Researcher: The site on this TRAM domain-containing protein is mostly loops, with acidic side chains crowded around a tryptophan and a few small nonpolar residues. How does a nanobody cover the greasy part while accommodating so much charge?

The target is: MSSNSRPTFTTAQVTLTNQDEWYPLPDIKVGEGCEVVIKSKTGNTGEINVAHDDDDSKNGPFILDNPGDSLSLRIKNTTQIVVSSSVAGQVVEIITEK

The starting nanobody is: QLQLQESGPGLVKPSETLSLTCTVSGMSVNSRLTAWGWIRQPPGKGLEWIGHINYKGSTYYNPSLENRVTISVDTSKNQFSLKLSSVTAADTAVYYCARGGSWEISPNHRGQGTLVTVSS

Structure prediction before any mutation:
């Protein structure tokens, strides 16, 4: 039986059922030194707003304007990332290495 | 679509407690980065912020209303409420419930308002 020391990865999705509501990302294990990648699903029609769960700034969220847009974050607790859309039913796709 | 609807008595006697409820439709009252609040407009005056409660349960009140205000959330009914104790005629106003958040309190996310008159 061979041992593989290369990292693996996990995918997940979150559906933004209600418009203007903030949803946390699922709790996904992120490997040491790894990033989580968040992508607007290509079937979406609205924007994806991305923020930290604890954000009290006046600058507003980071916005994935178009389907297929993505960003990478180095964060261990993925539930601190919250997402919303002005359009109901949008989907956020997530991938991370373990 | 977010909708907010105020409900409660339109007439309250002096020294009694004004009690209003806001029913939230189209999103969860528990939504993160969200605050729920009350504003009022006395006759002939501008809007006055009363207070709000955020999704973590922290409350913030207008200091001019002292310790007379309580705002609470009922998650099972998707509602939040206002209690304003020891009312006087100065508390006569149109009361609005409203949504706020980390980036902005939006006047476009409020109910239609309900007139509460404090009178014998």
């Amino acid at each position: 039986m061979s041992s593989n020391s290369r990292p693996t990865f996990t995918t997940a999705q979150v559906t933004l059922t209600n418009q203007d509501e903030w949803y946390p990302l699922p709790d996904i294990k992120v490997g040491e030194g790894c990033e989580v990648v968040i992508k607007s699903k290509t079937g979406n029609t609205g924007e994806i707003n991305v923020a930290h769960d604890d954000d009290d700034s006046k600058n507003g969220p980071f916005i994935l304007d178009n389907p297929g847009d993505s960003l990478s974050l180095r964060i261990k607790n993925t539930t601190q990332i919250v997402v919303s859309s002005s359009v109901a039913g949008q989907v956020v796709e997530i991938i991370t290495e373990k | 679509q977010l909708q907010l609807q105020e409900s409660g008595p339109g007439l309250v006697k002096p020294s009694e407690t004004l009690s209003l409820t806001c029913t939230v439709s189209g999103m969860s009252v528990n939504s993160r980065l969200t605050a729920w609040g009350w504003i009022r407009q006395p006759p002939g005056k501008g809007l006055e912020w009363i207070g709000h409660i955020n999704y973590k349960g922290s409350t913030y009140y207008n200091p001019s209303l002292e310790n007379r205000v309580t705002i609470s959330v009922d998650t099972s009914k998707n509602q939040f409420s206002l209690k304003l104790s020891s009312v006087t005629a100065a508390d006569t106003a149109v009361y609005y419930c409203a949504r706020g958040g980390s980036w902005e309190i939006s006047p476009n996310h409020r109910g239609q308002g309900t007139l509460v008159t404090v009178s014998s």

Modeller: We can compare each variant with the incumbent, the best design up to that point. All structures and changes in binding here are computed, and none is confirmed by measurement. Numbering runs sequentially along each chain, with no antibody scheme.

Researcher: Does binding get worse or better with p.Arg32Glu, in the binder's CDR1?

Modeller: Worse, the prediction says. The binder's Arg32 forms a salt bridge with target Asp53, lies against Pro24 and Val82, and hydrogen-bonds to the Thr79 backbone. The glutamate variant has no reliable pose, plausibly because it sets one negative charge against another.

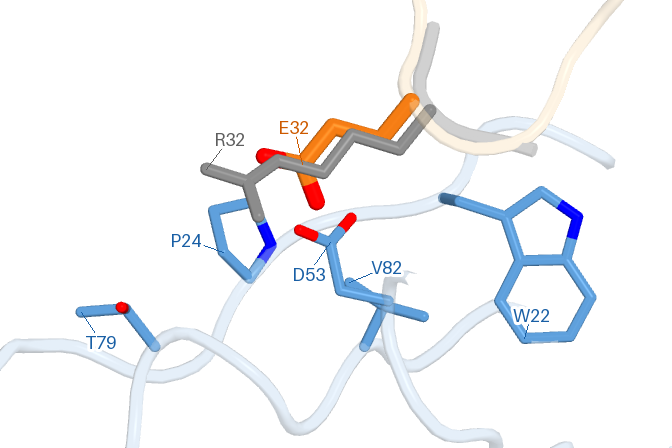
The p.Arg32Glu variant is overlaid on the incumbent's pose, with the old side chain gray, the new one orange, and target Trp22, Pro24, Asp53, Thr79 and Val82 blue. Throughout, dashed lines are the polar contacts of just the one model drawn; a bond that most other predictions lack is treated as absent in the text.

Researcher: Would p.Met27Arg, also in CDR1, strengthen the grip?

Modeller: No, it weakens the predicted grip. The binder's Met27 rests against target Glu21. Arginine might seem a natural partner for that acid, but the variant cannot be placed with confidence, which suggests that opposite charge alone is not enough.

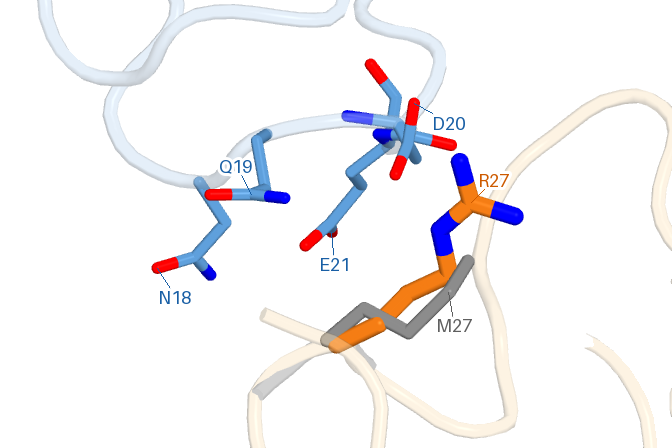
The p.Met27Arg variant is overlaid on the incumbent's pose beside target Asn18, Gln19, Asp20 and Glu21.

Researcher: Would p.Arg99Asn, in CDR3, be a gain or a loss?

Modeller: A predicted loss. The binder's Arg99 hydrogen-bonds to the backbone of target Asp20. Asparagine may be too short to do so, though its pose is uncertain.

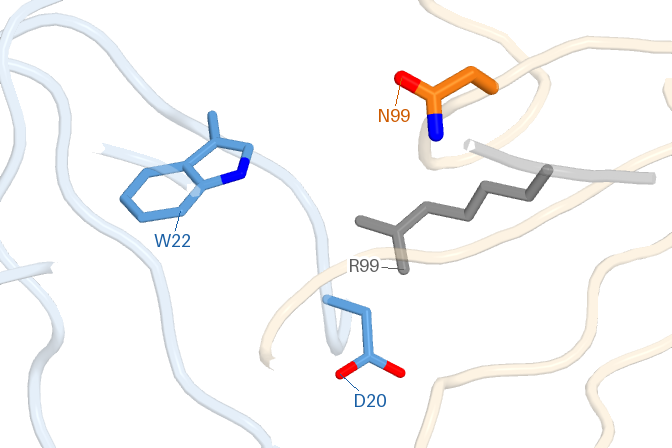
The p.Arg99Asn mutation is shown with target Asp20 and Trp22.

Researcher: How does p.Leu33Met, in CDR1, stack up against the incumbent?

Modeller: Ahead of it on predicted binding, so Met33 is carried forward. Methionine keeps leucine's contacts with target Trp22, Asp53 and Val82 and adds Asp55. The binder's Arg32 also gains packing and a backbone-to-backbone hydrogen bond with target Trp22, and the backbone of binder Ser102 bonds to target Lys58. An unbranched side chain may let the loop settle more closely.

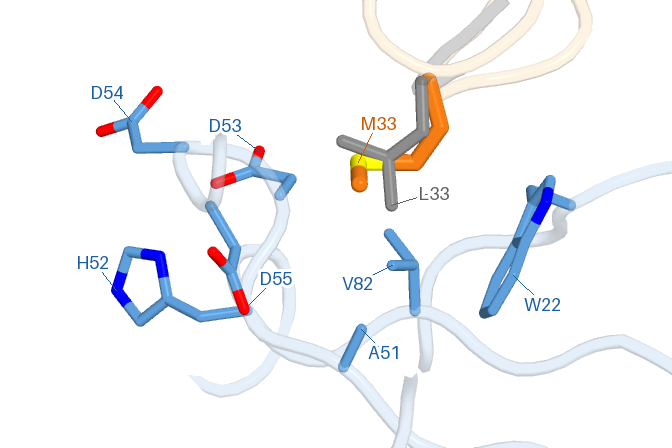
The p.Leu33Met mutation is shown among target Trp22, Asp53, Asp55 and Val82.

Researcher: Does p.Ser28Ala, in CDR1, hurt binding?

Modeller: Yes, it hurts predicted binding badly. The binder's Ser28 hydrogen-bonds through its backbone to target Glu21, and the variant has no dependable pose. Alanine has the same backbone, so that contact does not explain the loss.

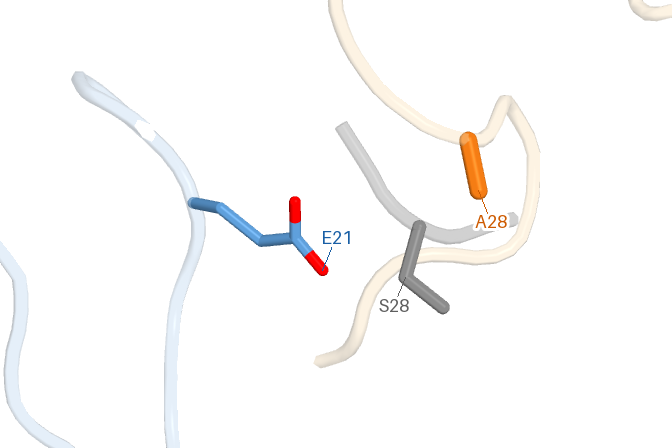
The p.Ser28Ala mutation is shown beside target Glu21.

Researcher: Is binding worse or better with p.Gly26Asn, in CDR1?

Modeller: Better, as computed, and this becomes the incumbent. Glycine grazes target Asn18 and Gln19, while asparagine grazes only Asn18. Binder Met33 loses its contact with target Asp55, and binder Ser102 its bond to target Lys58, so the contacts leave the gain unexplained.

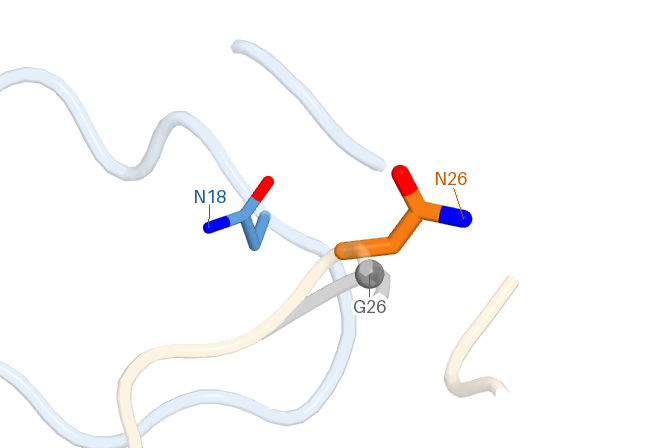
The p.Gly26Asn mutation is shown beside target Asn18.

Researcher: Would p.Ser31Met + p.Met33Leu + p.Lys56Ala, spanning CDR1 and CDR2, strengthen the grip?

Modeller: No, the modelled grip is far weaker. In the incumbent, Ser31 touches target Glu21 and hydrogen-bonds to the Trp22 backbone, Met33 lies against target Trp22, Asp53 and Val82, and Lys56 forms a salt bridge with target Asp54. The replacements cannot make those side-chain bonds, and no convincing pose emerges. The blame cannot be assigned to any one mutation.

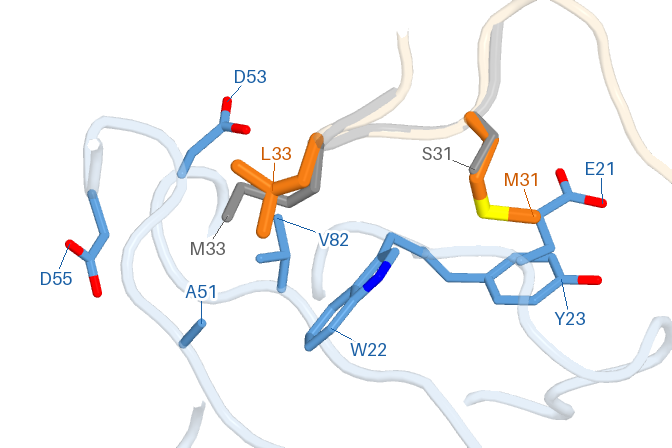
The p.Ser31Met and p.Met33Leu mutations are overlaid on the incumbent's pose near target Glu21, Trp22, Asp53 and Val82.

Researcher: Would p.Met33Lys + p.Tyr55His + p.Trp103Arg, one in each CDR, be a gain or a loss?

Modeller: A predicted gain, and all three are carried forward. Like methionine, binder Lys33 lies against target Trp22 and Val82, but it trades Asp53 for Ala51 and hydrogen-bonds to the backbones of His52 and Asp55. Binder His55 only brushes target Asp53, where tyrosine packed and made hydrogen bonds.

Binder Trp103 leaned on target Lys58, whereas Arg103 rests against target Asp56 and bonds to its backbone, despite the like charge of Lys58 nearby. Extra positive charge probably suits this acidic loop, but no mutation can be credited alone.

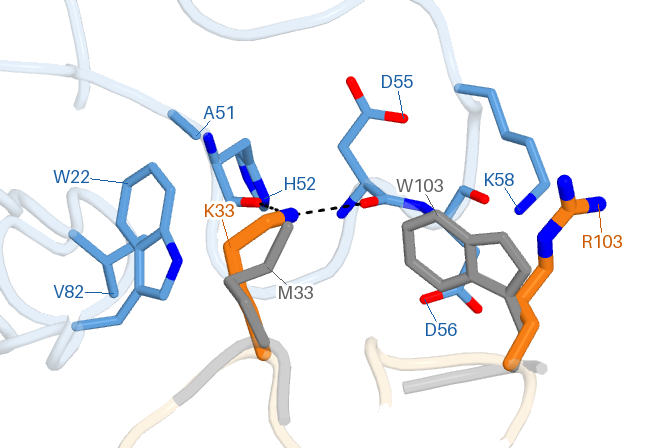
The p.Met33Lys and p.Trp103Arg mutations are shown with target Trp22, Ala51, His52, Asp55, Asp56, Lys58 and Val82.

Researcher: How does p.Thr34Val, in CDR1, compare with the incumbent?

Modeller: Far behind on computed binding. Threonine skims target Trp22, while valine makes no lasting contact. Binder Lys33 also loses its packing against target Ala51 and Val82, and binder Arg99 its bond to target Asp20. Since valine is similar in size, threonine's hydroxyl may help position the surrounding residues.

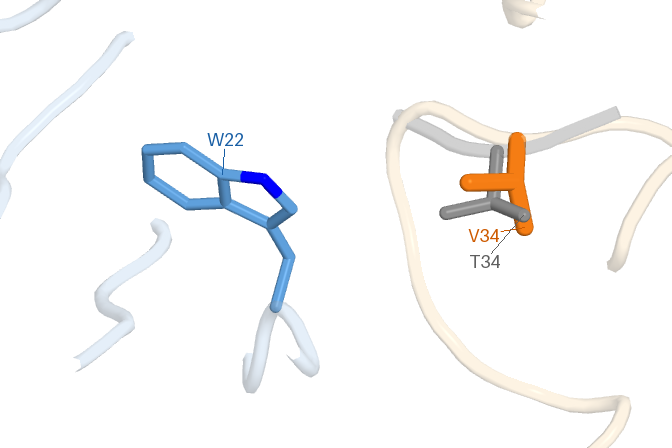
The p.Thr34Val mutation is shown beside target Trp22.

Researcher: Does p.Lys33Tyr hurt binding?

Modeller: Yes, severely, according to the prediction. The binder's Lys33 offers a slender chain to target Trp22, Ala51 and Val82, and an amine to the His52 and Asp55 backbones. Tyrosine yields no trustworthy pose, perhaps because a rigid ring cannot follow the same path.

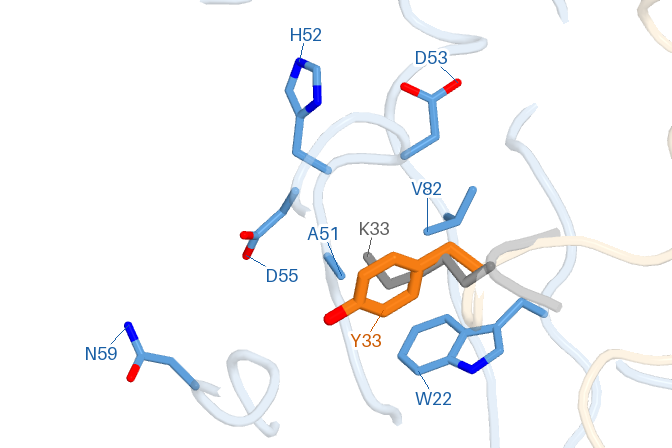
The p.Lys33Tyr mutation is shown among target Trp22, Ala51, His52, Asp55 and Val82.

Researcher: Does binding get worse or better with p.Met27Gln?

Modeller: Worse, as modelled. The incumbent's Met27 lies against target Asp20 and Glu21. Glutamine keeps only Glu21, and a new hydrogen bond from binder Gln1 to target Gln19 does not compensate. Together with the arginine result, this suggests that nonpolar packing matters here despite the acidic neighbors.

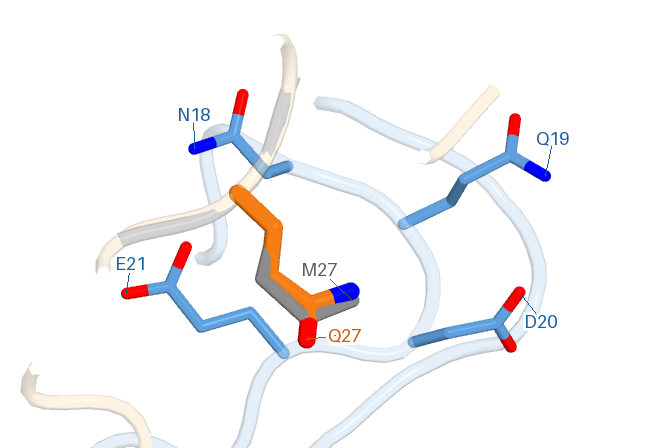
The p.Met27Gln mutation is shown with target Asn18, Gln19, Asp20 and Glu21.

Researcher: Would p.Arg32Trp strengthen the grip?

Modeller: No, it is expected to weaken it greatly. The incumbent's Arg32 contacts target Trp22, Pro24 and Val82, pairs backbones with Trp22, and forms the Asp53 salt bridge. Tryptophan brings bulk without charge, which may be why the variant cannot be placed reliably.

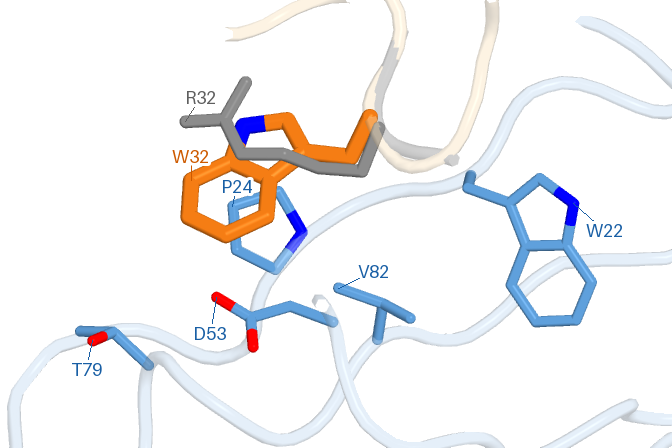
The p.Arg32Trp mutation is shown among target Trp22, Pro24, Asp53, Thr79 and Val82.

Researcher: Would p.Arg32Tyr be a gain or a loss?

Modeller: A large predicted loss. Tyrosine preserves the packing against target Trp22, Pro24, Asp53 and Val82, but the salt bridge and the backbone bond to Trp22 disappear. Binder Lys33 also loses its bond to target His52. Covering the same surface appears insufficient.

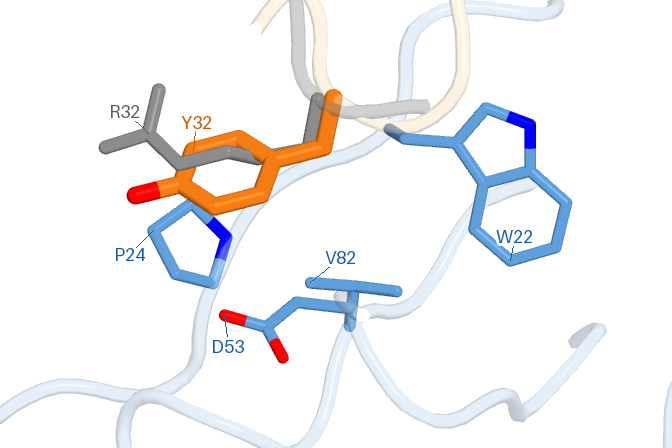
The p.Arg32Tyr mutation is shown with target Trp22, Pro24, Asp53 and Val82.

Researcher: How does p.Ser31Arg stack up against the incumbent?

Modeller: Far behind in the predictions. The binder's Ser31 sits against target Glu21, close enough to bond to the Trp22 backbone. Arginine may be too large for that space, though its pose is too uncertain to tell.

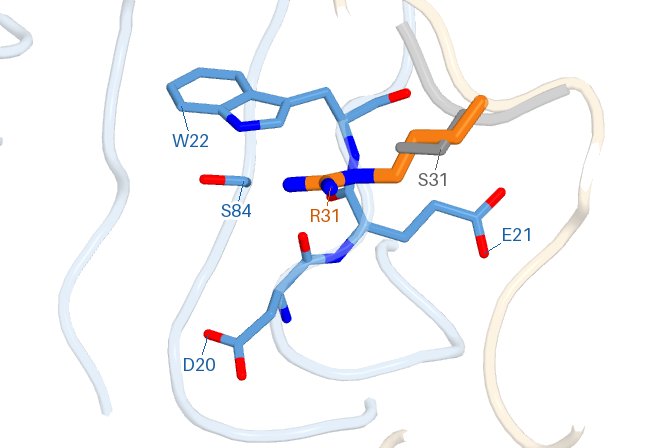
The p.Ser31Arg variant is overlaid on the incumbent's pose near target Asp20, Glu21, Trp22 and Ser84.

Researcher: Does p.Arg32Phe hurt binding?

Modeller: Yes, computed binding falls sharply. Like tyrosine, phenylalanine keeps the packing but gives up the salt bridge to target Asp53 and the backbone bond to Trp22. Binder Lys33 loses its bond to target His52, and binder Arg103 lets go of target Asp56. Every replacement for Arg32 points to a need for its positive charge.

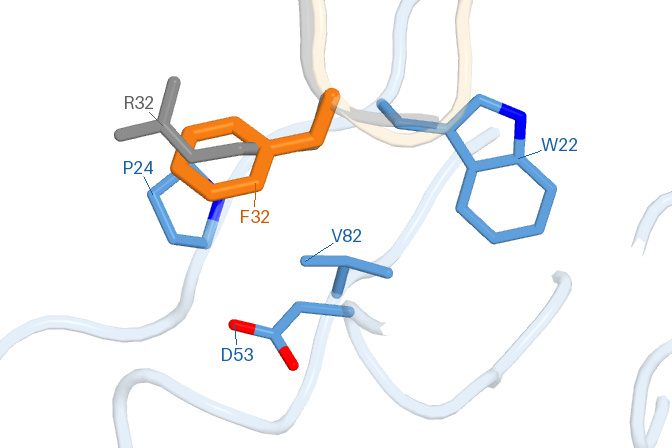
The p.Arg32Phe mutation is shown with target Trp22, Pro24, Asp53 and Val82.

Researcher: Is binding worse or better with p.Arg99Asn on the present incumbent?

Modeller: Much worse, by prediction. The hydrogen bond to the target's Asp20 backbone goes, and asparagine finds no stable contact. The pose shifts, and binder Arg103 loses hold of target Asp56. This again suggests that arginine's reach matters.

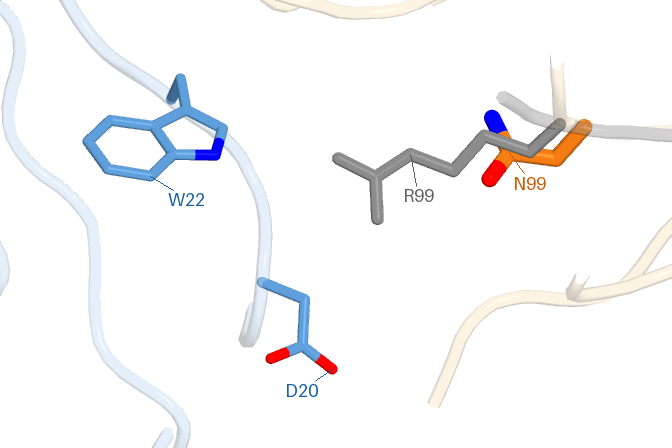
The p.Arg99Asn mutation is shown near target Asp20 and Trp22.

Researcher: Would p.Glu104Ile, in CDR3, strengthen the grip?

Modeller: No, the predicted grip is much weaker. The binder's Glu104 has no persistent contact with the target, yet isoleucine leaves the pose unresolved. The contacts do not account for this.

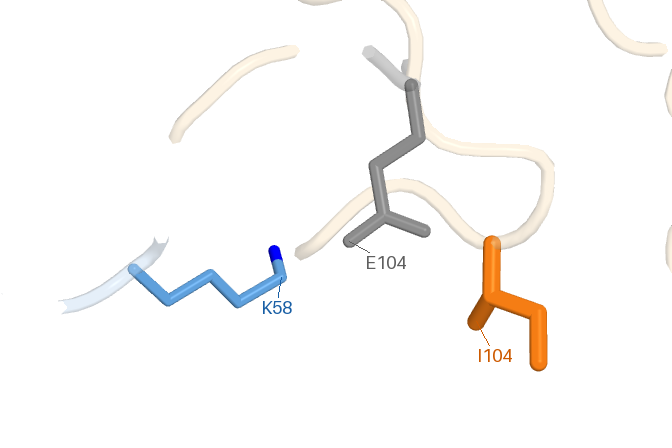
The p.Glu104Ile variant is overlaid on the incumbent's pose near target Lys58.

Researcher: Would p.Ser31Pro be a gain or a loss?

Modeller: A large loss in modelled binding. Proline still touches target Glu21 but lacks the hydrogen bond to the Trp22 backbone. Binder Arg32 gains a bond to the target's Thr79 backbone, while binder Arg103 loses its contacts with target Asp56. Alongside the other replacements, this suggests that the position needs both small size and a hydrogen-bonding group.

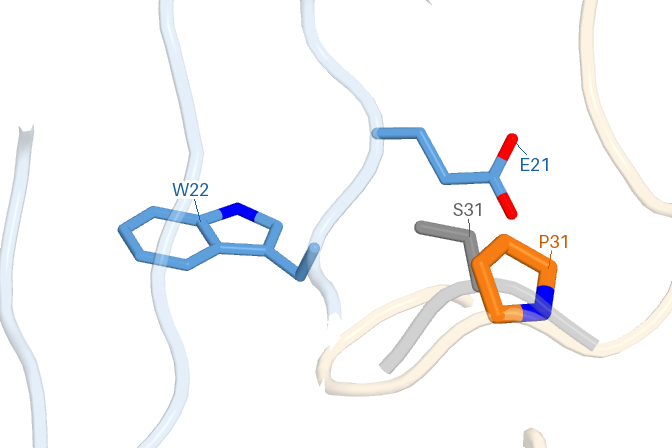
The p.Ser31Pro mutation is shown beside target Glu21 and Trp22.

Researcher: How does p.Asn26Gly compare with the incumbent?

Modeller: Behind it on predicted binding, in agreement with the earlier swap in the other direction. Asparagine lightly touches target Asn18, and glycine both Asn18 and Gln19, while binder Arg103 loses its contacts with target Asp56. Glycine may make CDR1 too flexible, but the local contacts do not settle it.

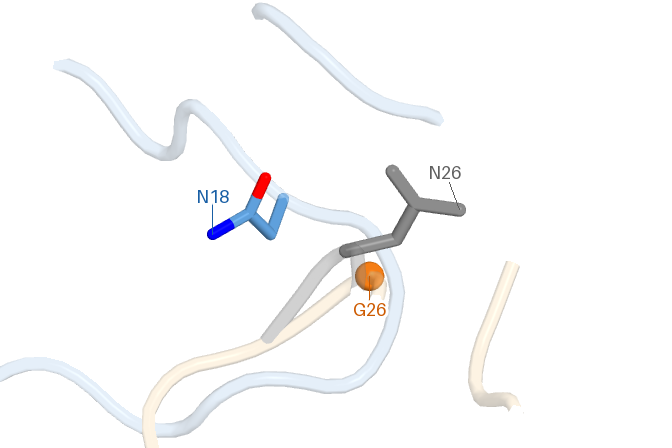
The p.Asn26Gly mutation is shown beside target Asn18.

Researcher: Which design is best overall?

Modeller: The one carrying p.Gly26Asn + p.Leu33Lys + p.Tyr55His + p.Trp103Arg relative to the start. Its predicted binding is far better, and its interface is modelled with confidence.

Its sequence is: QLQLQESGPGLVKPSETLSLTCTVSNMSVNSRKTAWGWIRQPPGKGLEWIGHINHKGSTYYNPSLENRVTISVDTSKNQFSLKLSSVTAADTAVYYCARGGSREISPNHRGQGTLVTVSS

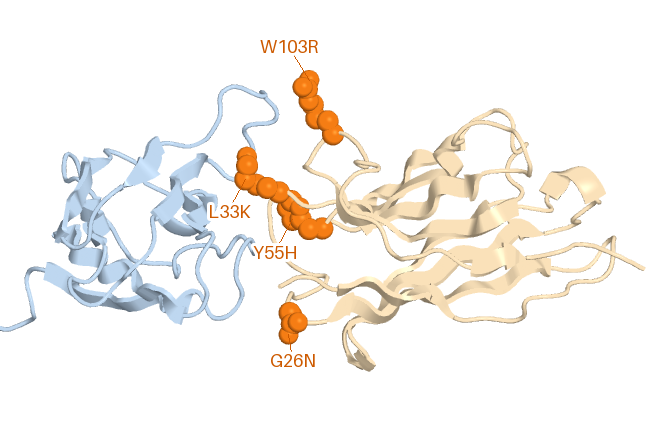
The whole final complex is shown with the target pale blue, the binder pale orange, and side chains that differ from the start as orange spheres.

Researcher: What does this target want from a binder?

Modeller: The predictions favor a CDR1 that combines packing around target Trp22 with polar bonds. That means arginine at binder position 32 for the salt bridge to target Asp53, a small serine at 31 for the target's backbone, and a flexible, unbranched chain at 33. Methionine beats leucine there, and lysine does well in combination with binder His55 and Arg103. Binder position 27 favors nonpolar methionine.

Around that core, binder Arg99 reaches the target's Asp20 backbone. Binder Lys56 and Arg103 engage target Asp54 and Asp56, though their separate contributions are unknown. The predictions also favor keeping binder Asn26, Ser28, Thr34 and Glu104, whose value is not evident from their own contacts. They argue against acid or aromatic residues at 32, tyrosine at 33, bulk or proline at 31, and adding arginine at 27 or 31 merely because the target is acidic.